Biochemist: The target is the phosphohistidine phosphatase SixA: MQVIFMRHGEAQNYNDNDAERQLTQLGQQQAAETAQHLLSQYQPDAFVVSPYVRAQQTLEALRQFAPEIPVIVQPNITPGDDPLQALHSLMDVDGECVVVVCHMPIVAKMAAQLTADEPEPFSLAEARIFETVFIAPNMGHEIGRYVPKQY

The starting design is a 71-residue minibinder: QESKFEKLLRRTLYRMAKGATPKEVEEILKETAALAEAGNVPEKKRREAKKVIREVREEYKAKGLFEGEEQ

Predicted complex (target, then binder):
């Protein structure tokens, strides 16, 4: 199966409610660029997303061109969640090409666990594509990545 | 013929077992079997995983028999 980890795009920097922070215009452009690349190269059949608004808005760049694909809102892939527990929770998702939209630092830690490597930071709206047997530690390897324009 | 899942699992097990002791290979196979038995794993993938794990276990047993000899 393929698992695609994607960090949300650039978000507004305000301190009222972190979960409600929205994408900037640049963040929307970043998400759109990555979404176009992913849909041109892969065939997603499931979406998993953090409940945080910026992650859901990032996923919308994919959903507008693939509205039929099921979406699972996963409450345990937020920035401060435990990366191993988060990785294991993805095993419940049915699909052969699953896109997971969430946050630094957890996205880098989950990717590193999947490949048994050291974490490498994700750029804003960066996607990394993995081929794996199970969504579990040391079961996968990276087959591609895409970094949209950061500015 | 082997499915895409079976080919990937076999390759993954060989990668994990590279340079491993017989004891470490058995641990790898047991942990992989536990993942395949998770309640959310599709029945087809569970059956394919059991088959590949059994075949890899038998392959490593045969190697151990040749390398260890009946001593």
């Amino acid at each position: 199966m393929q698992v695609i980890f994607m960090r949300h795009g650039e978000a507004q920097n305000y301190n009222d409610n972190d979960a409600e922070r929205q994408l900037t215009q640049l963040g929307q452009q970043q998400a759109a660029e990555t979404a176009q690349h992913l849909l041109s190269q892969y065939q997603p059949d499931a979406f998993v997303v953090s409940p945080y608004v910026r992650a859901q808005q990032t996923l919308e760049a994919l959903r507008q061109f693939a509205p039929e694909i099921p979406v699972i809102v996963q409450p345990n892939i937020t920035p401060g969640d435990d990366p191993l527990q988060a990785l294991h929770s993805l095993m419940d998702v049915d699909g052969e090409c699953v896109v997971v939209v969430c946050h630094m630092p957890i996205v880098a830690k989950m990717a590193a666990q999947l490949t048994a490597d050291e974490p490498e930071p994700f750029s804003l709206a960066e996607a990394r594509i993995f081929e794996t047997v199970f969504i579990a530690p040391n079961m996968g390897h990276e087959i591609g990545r895409y970094v949209p324009k950061q500015y | 013929q082997e499915s895409k899942f079976e080919k990937l699992l076999r390759r993954t097990l060989y990668r994990m077992a590279k340079g491993a002791t017989p004891k470490e290979v058995e641990e790898i196979l047991k942990e992989t079997a536990a993942l395949a038995e998770a309640g959310n794993v599709p029945e087809k993938k569970r059956r394919e995983a059991k088959k590949v794990i059994r075949e890899v276990r038998e392959e490593y047993k045969a190697k151990g028999l040749f390398e260890g000899e009946e001593q």

Where do they meet?

Structural biologist: Mostly along a strand and loop of the target, Glu131 to His141, which include the nonpolar Val133, Phe134 and Met139. The target's Met91, Asp92, Asp94 and Glu96 lie alongside. All structures and binding outcomes here are computed predictions, not measurements.

Biochemist: What does A34E do in the binder's second helix?

Structural biologist: Ala34 has no steady contact with the target, and predicted binding is about the same. Glutamate finds no partner either, so the starting design remains the incumbent, the one each mutant must beat.

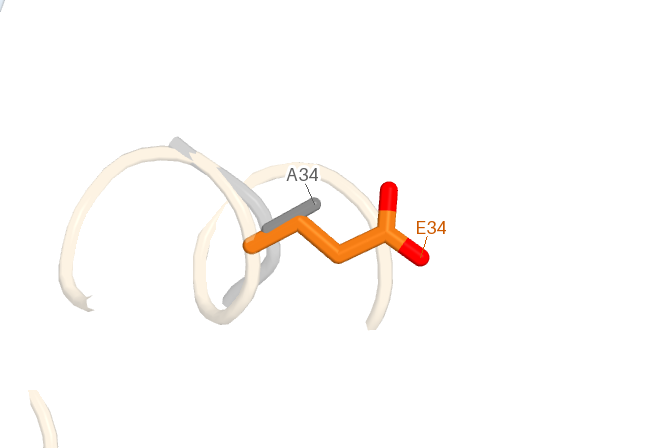
A34E has its old side chain in gray and its new one in orange, with no target residue, blue in other close-ups, near enough to draw. Here and below, any dashes link polar atoms that lie close in one sampled model; only those that persist from model to model count as bonds in the text.

Biochemist: And L8T, in the first helix?

Structural biologist: Leu8 rests against the target's Glu131, Thr132 and Val133. The swap is expected to hurt. Threonine misses Thr132, and binder Thr12 loses Val133, suggesting that a shorter side chain loosens this patch.

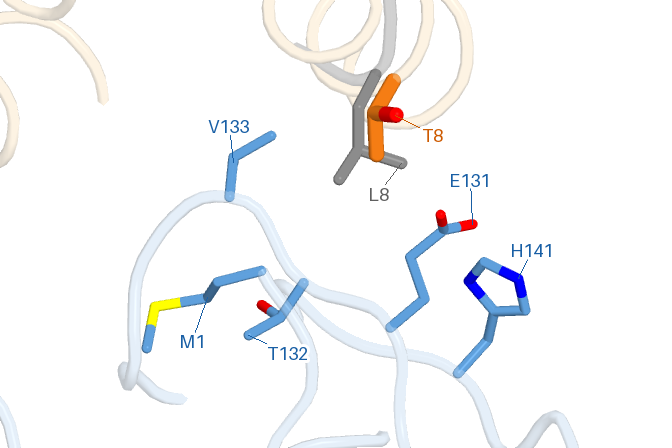
L8T is shown with target Glu131, Thr132 and Val133.

Biochemist: What about T12L, a turn along?

Structural biologist: Thr12 lies against target Val133 and Met139. This mutant is predicted to bind far worse. Leucine keeps both partners, but binder Leu8 loses target Thr132, and binder Arg15 loses its hydrogen bond to the target's Asn138 backbone. The extra bulk probably shifts the helix, and new contacts, including a salt bridge from binder Lys4 to target Glu131, don't compensate.

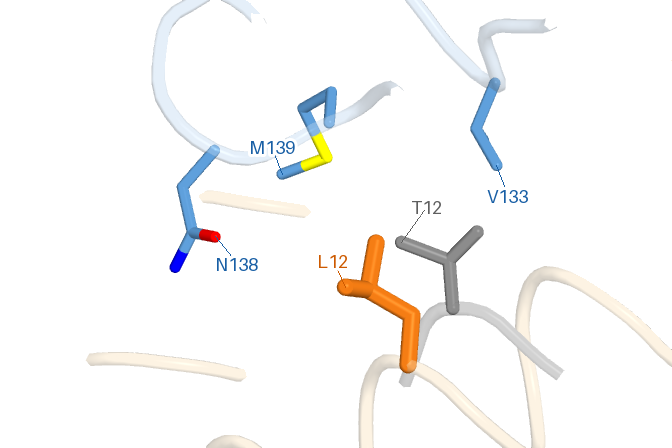
T12L appears beside target Val133, Asn138 and Met139.

Biochemist: How does N40I fare?

Structural biologist: Asn40, in a binder loop, touches target Met91 and Asp92, hydrogen-bonding to Asp92 and the Met91 backbone. Predicted binding hardly moves. Isoleucine settles against target Asp92 and Asp94, perhaps trading hydrogen bonds for packing. Asparagine stays.

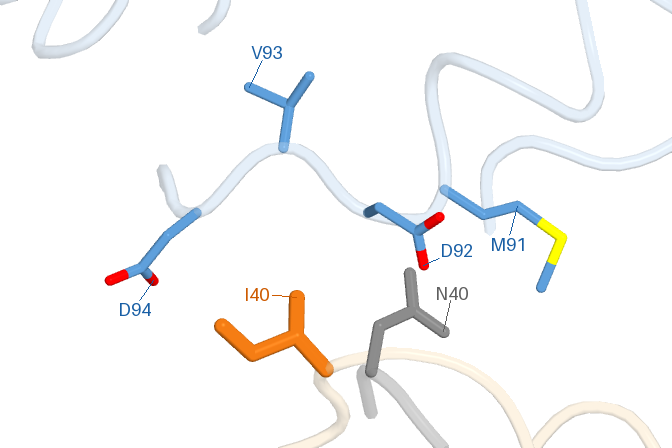
N40I is shown with target Met91, Asp92 and Asp94.

Biochemist: And R15A, in the first helix?

Structural biologist: Arg15 hydrogen-bonds to target Asn138, including its backbone. The result is a predicted loss. Alanine makes no lasting contact, and the missing bonds are the likely cost.

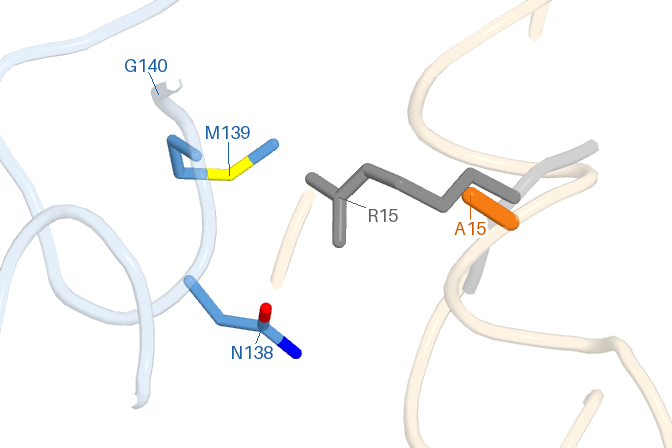
R15A appears with target Asn138, Met139 and Gly140.

Biochemist: What happens with L8W?

Structural biologist: It replaces the leucine lying across target Glu131 to Val133, and is predicted to bind far more weakly. No reliable pose emerges, so I can only suggest that tryptophan is too big for the space.

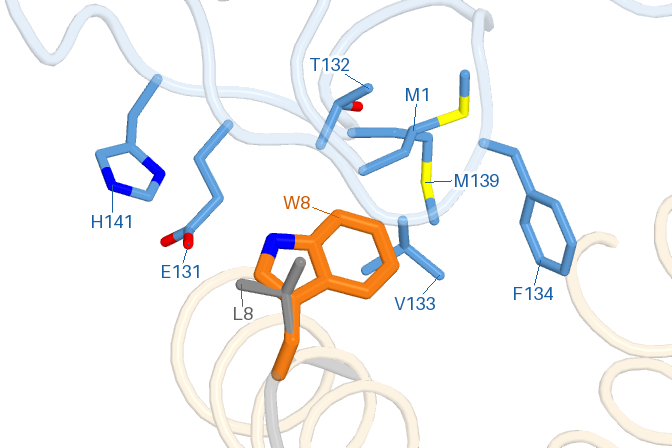
L8W is laid onto the earlier design's pose, near target Glu131, Thr132, Val133 and Phe134.

Biochemist: What about K4Y?

Structural biologist: Lys4, early in the first helix, has no steady partner in the incumbent. The swap is expected to help. Tyrosine hydrogen-bonds to target Glu131 and leans against it, plausibly because it offers both a hydroxyl and a broad ring. This mutant becomes the incumbent.

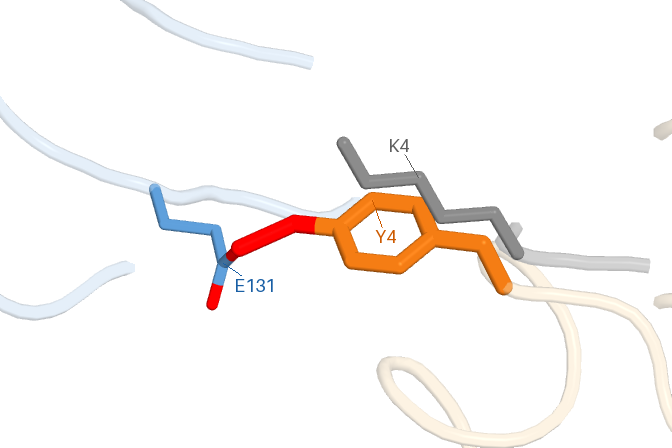
K4Y is shown beside target Glu131.

Biochemist: And T32K, in the second helix?

Structural biologist: Thr32 only grazes target Phe134 and Met139. There is a large predicted loss. Lysine presses on Met139, while binder Met16 loses that contact and binder Tyr4 stops packing against target Glu131. A long, charged side chain may disrupt this nonpolar patch.

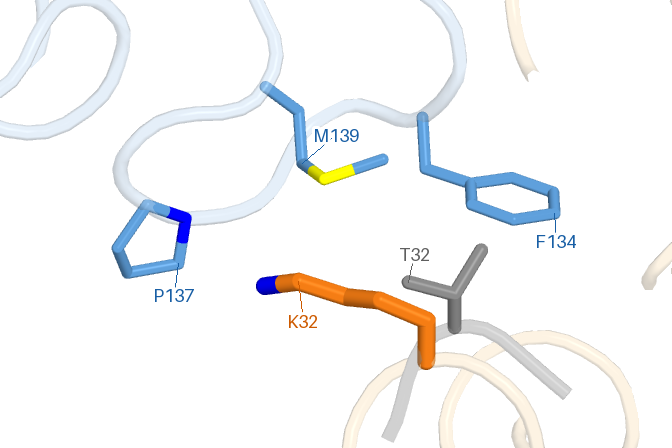
T32K appears with target Phe134, Pro137 and Met139.

Biochemist: What does L8A do?

Structural biologist: It trims the leucine that covers target Glu131 to Val133, and is predicted to bind worse. Alanine just brushes Val133, and binder Tyr4 loses its packing on Glu131, so leucine may also support its neighbor.

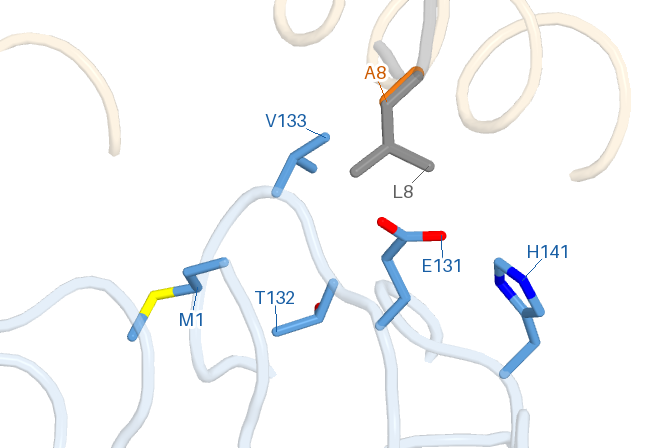
L8A is shown with target Glu131, Thr132 and Val133.

Biochemist: And L8S?

Structural biologist: The same leucine contacts are at stake, and this swap is also expected to hurt. Serine scarcely reaches target Val133. Like alanine and threonine, it seems to underfill a space that tryptophan overfills.

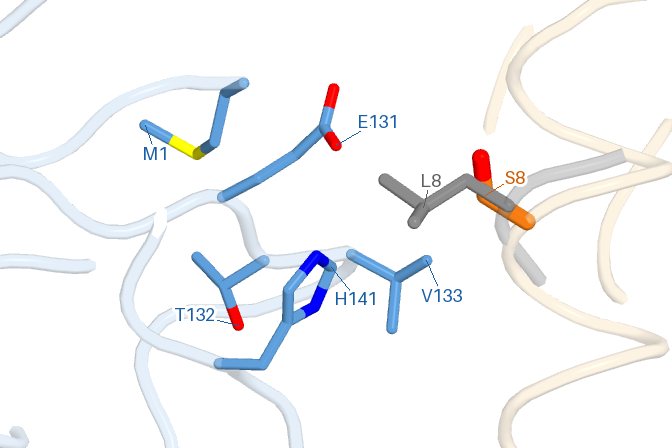
L8S appears beside target Glu131, Thr132 and Val133.

Biochemist: How about T12F?

Structural biologist: Replacing the threonine against target Val133 and Met139 brings a large predicted loss. Phenylalanine touches both, but binder Met16 loses Met139. Taken with leucine, that suggests there is little room here, even for nonpolar bulk.

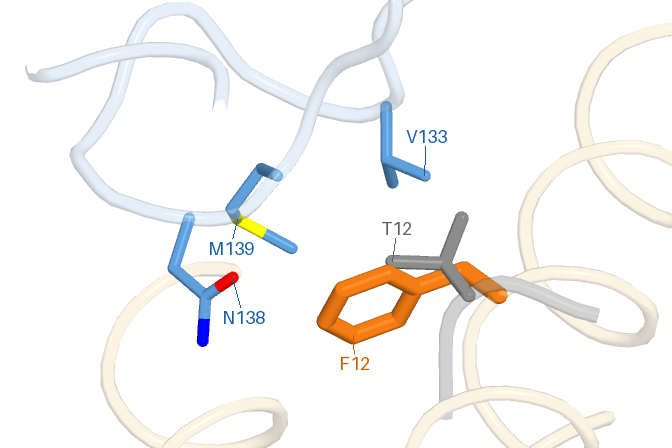
T12F is shown with target Val133, Asn138 and Met139.

Biochemist: What about A36D, in the second helix?

Structural biologist: Ala36 makes glancing contact with target Phe134. The mutant is predicted to bind far worse. Its placement is uncertain, so contacts can't explain the result, though burying a charge beside that ring could be costly.

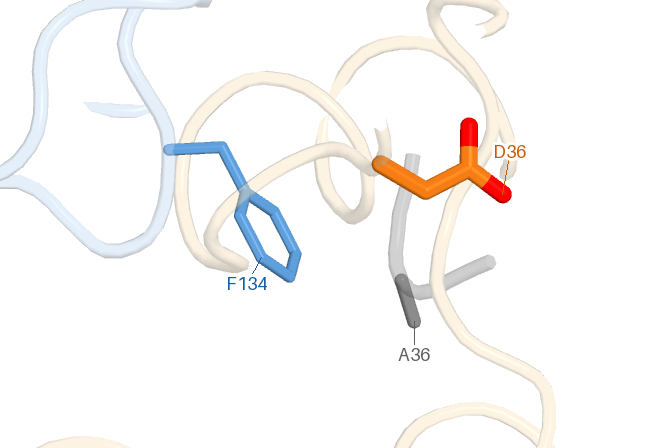
A36D is laid onto the earlier design's pose, beside target Phe134.

Biochemist: And R15S?

Structural biologist: This removes the arginine bonded to target Asn138, and the mutant is predicted to bind more weakly. Serine holds no steady contact. It can form hydrogen bonds, but is probably too short here.

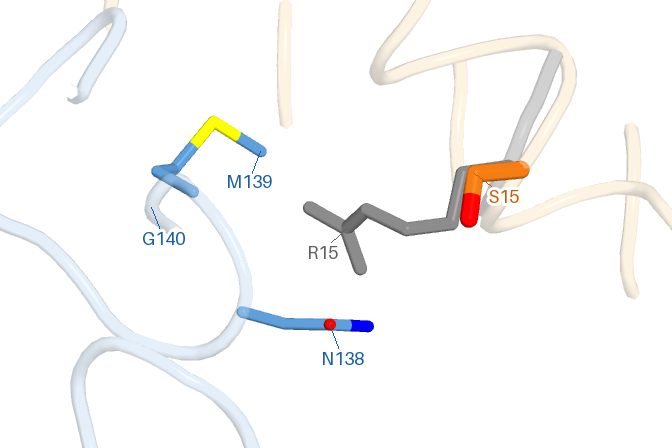
R15S appears with target Asn138, Met139 and Gly140.

Biochemist: How does R15H compare with the incumbent?

Structural biologist: Again arginine's bonds to target Asn138 are in play, and the swap is expected to hurt. Histidine also fails to engage, which suggests that the position needs arginine's reach as well as its hydrogen-bond donors.

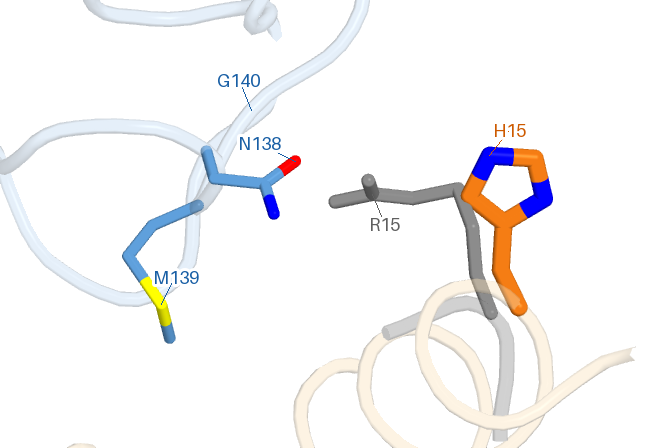
R15H is shown near target Asn138, Met139 and Gly140.

Biochemist: What does M16I do next door?

Structural biologist: Met16 sits against target Met139. Predicted binding is essentially unchanged. Isoleucine touches target Asn138 instead, apparently an even trade, and the swap isn't kept.

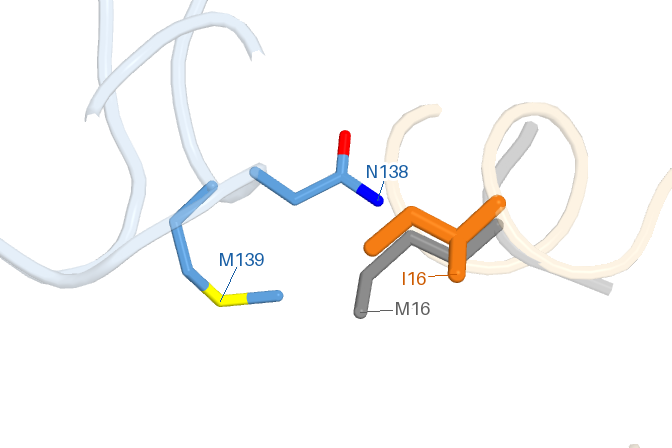
M16I appears beside target Asn138 and Met139.

Biochemist: And K63E, in the third helix?

Structural biologist: Lys63 has no stable target contact, and the prediction stays level. Glutamate has none either, so the charge reversal is probably too remote to matter. The incumbent stands.

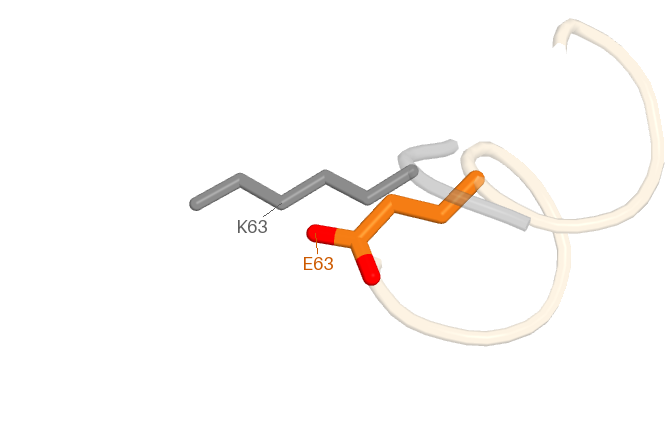
K63E is shown with no target residue close enough to draw.

Biochemist: What about Y4H?

Structural biologist: Tyr4 both packs against and hydrogen-bonds to target Glu131. The mutant is predicted to bind about as well. Histidine retains only the hydrogen bond, hinting that this matters more than the packing. Tyrosine stays.

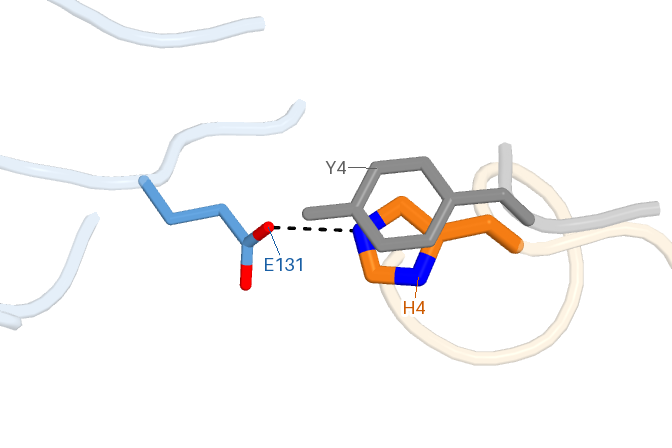
Y4H appears beside target Glu131.

Biochemist: How does L35A fare?

Structural biologist: Leu35, in the second helix, nestles among target Met91, Phe134, Ala136 and Met139. The swap gives a predicted loss. Alanine keeps only Phe134, probably leaving a nonpolar gap. Binder Thr32 picks up Met139, but binder Tyr4 loses its packing on target Glu131.

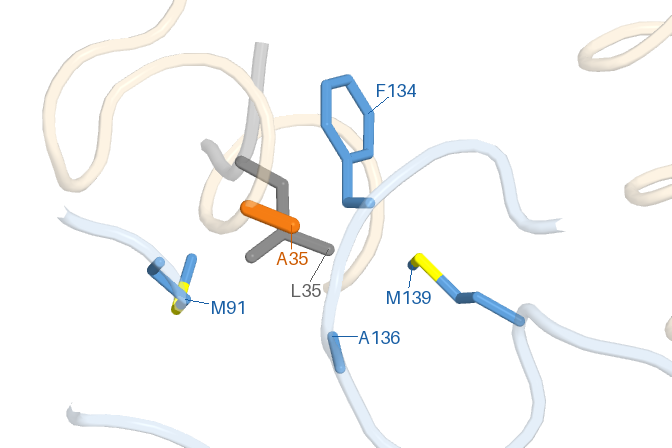
L35A is shown among target Met91, Phe134, Ala136 and Met139.

Biochemist: And M16R?

Structural biologist: Met16's partner is target Met139. This mutant is predicted to bind more tightly and becomes the incumbent. Arginine lies against both Met139 and target Asn138, although binder Thr12 loses target Val133. Its length probably lets it span what methionine and isoleucine reach separately, and no salt bridge appears.

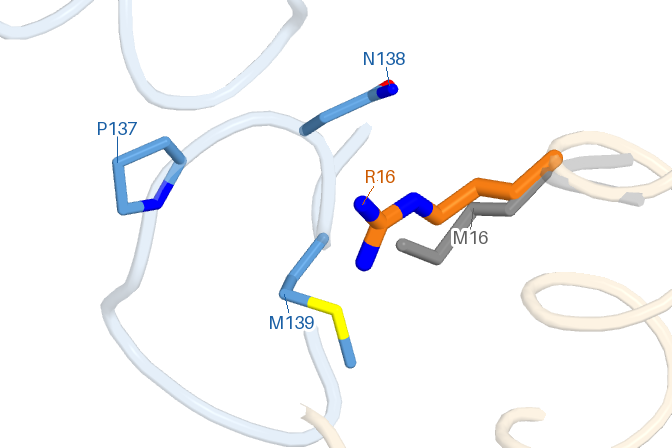
M16R appears with target Pro137, Asn138 and Met139.

Biochemist: Which design comes out best overall?

Structural biologist: K4Y+M16R, which has a confidently modeled interface and is predicted to bind far better than the start: QESYFEKLLRRTLYRRAKGATPKEVEEILKETAALAEAGNVPEKKRREAKKVIREVREEYKAKGLFEGEEQ

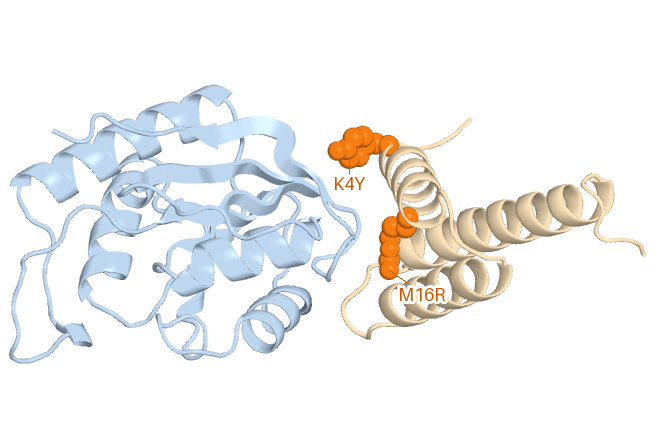
The whole complex shows the target in pale blue and the binder in pale orange, with the K4Y+M16R side chains as orange spheres.

Biochemist: So what does this target want from a binder?

Structural biologist: The predictions favor a closely fitted nonpolar center with polar contacts around it. On the binder, that means leucine at 8 against target Glu131 to Val133, and leucine at 35 among target Met91, Phe134, Ala136 and Met139. Position 4 suits a hydrogen-bonding ring, tyrosine or histidine, facing target Glu131. Arginine is favored at 15 for bonding to target Asn138, and at 16 for lying along Asn138 and Met139.

Binder Phe5, Leu9 and Val41 also cover the target's Val133 and Phe134 patch, and binder Lys45 forms a salt bridge with target Glu96, but no mutant tests them. Binder positions 34, 40 and 63 tolerate the swaps tried.

The predictions argue against shrinking binder residues 8, 15 or 35, adding bulk at 8 or 12, and placing lysine at 32 or aspartate at 36, near target Phe134. Even a small residue that hardly meets the target may have little room to change.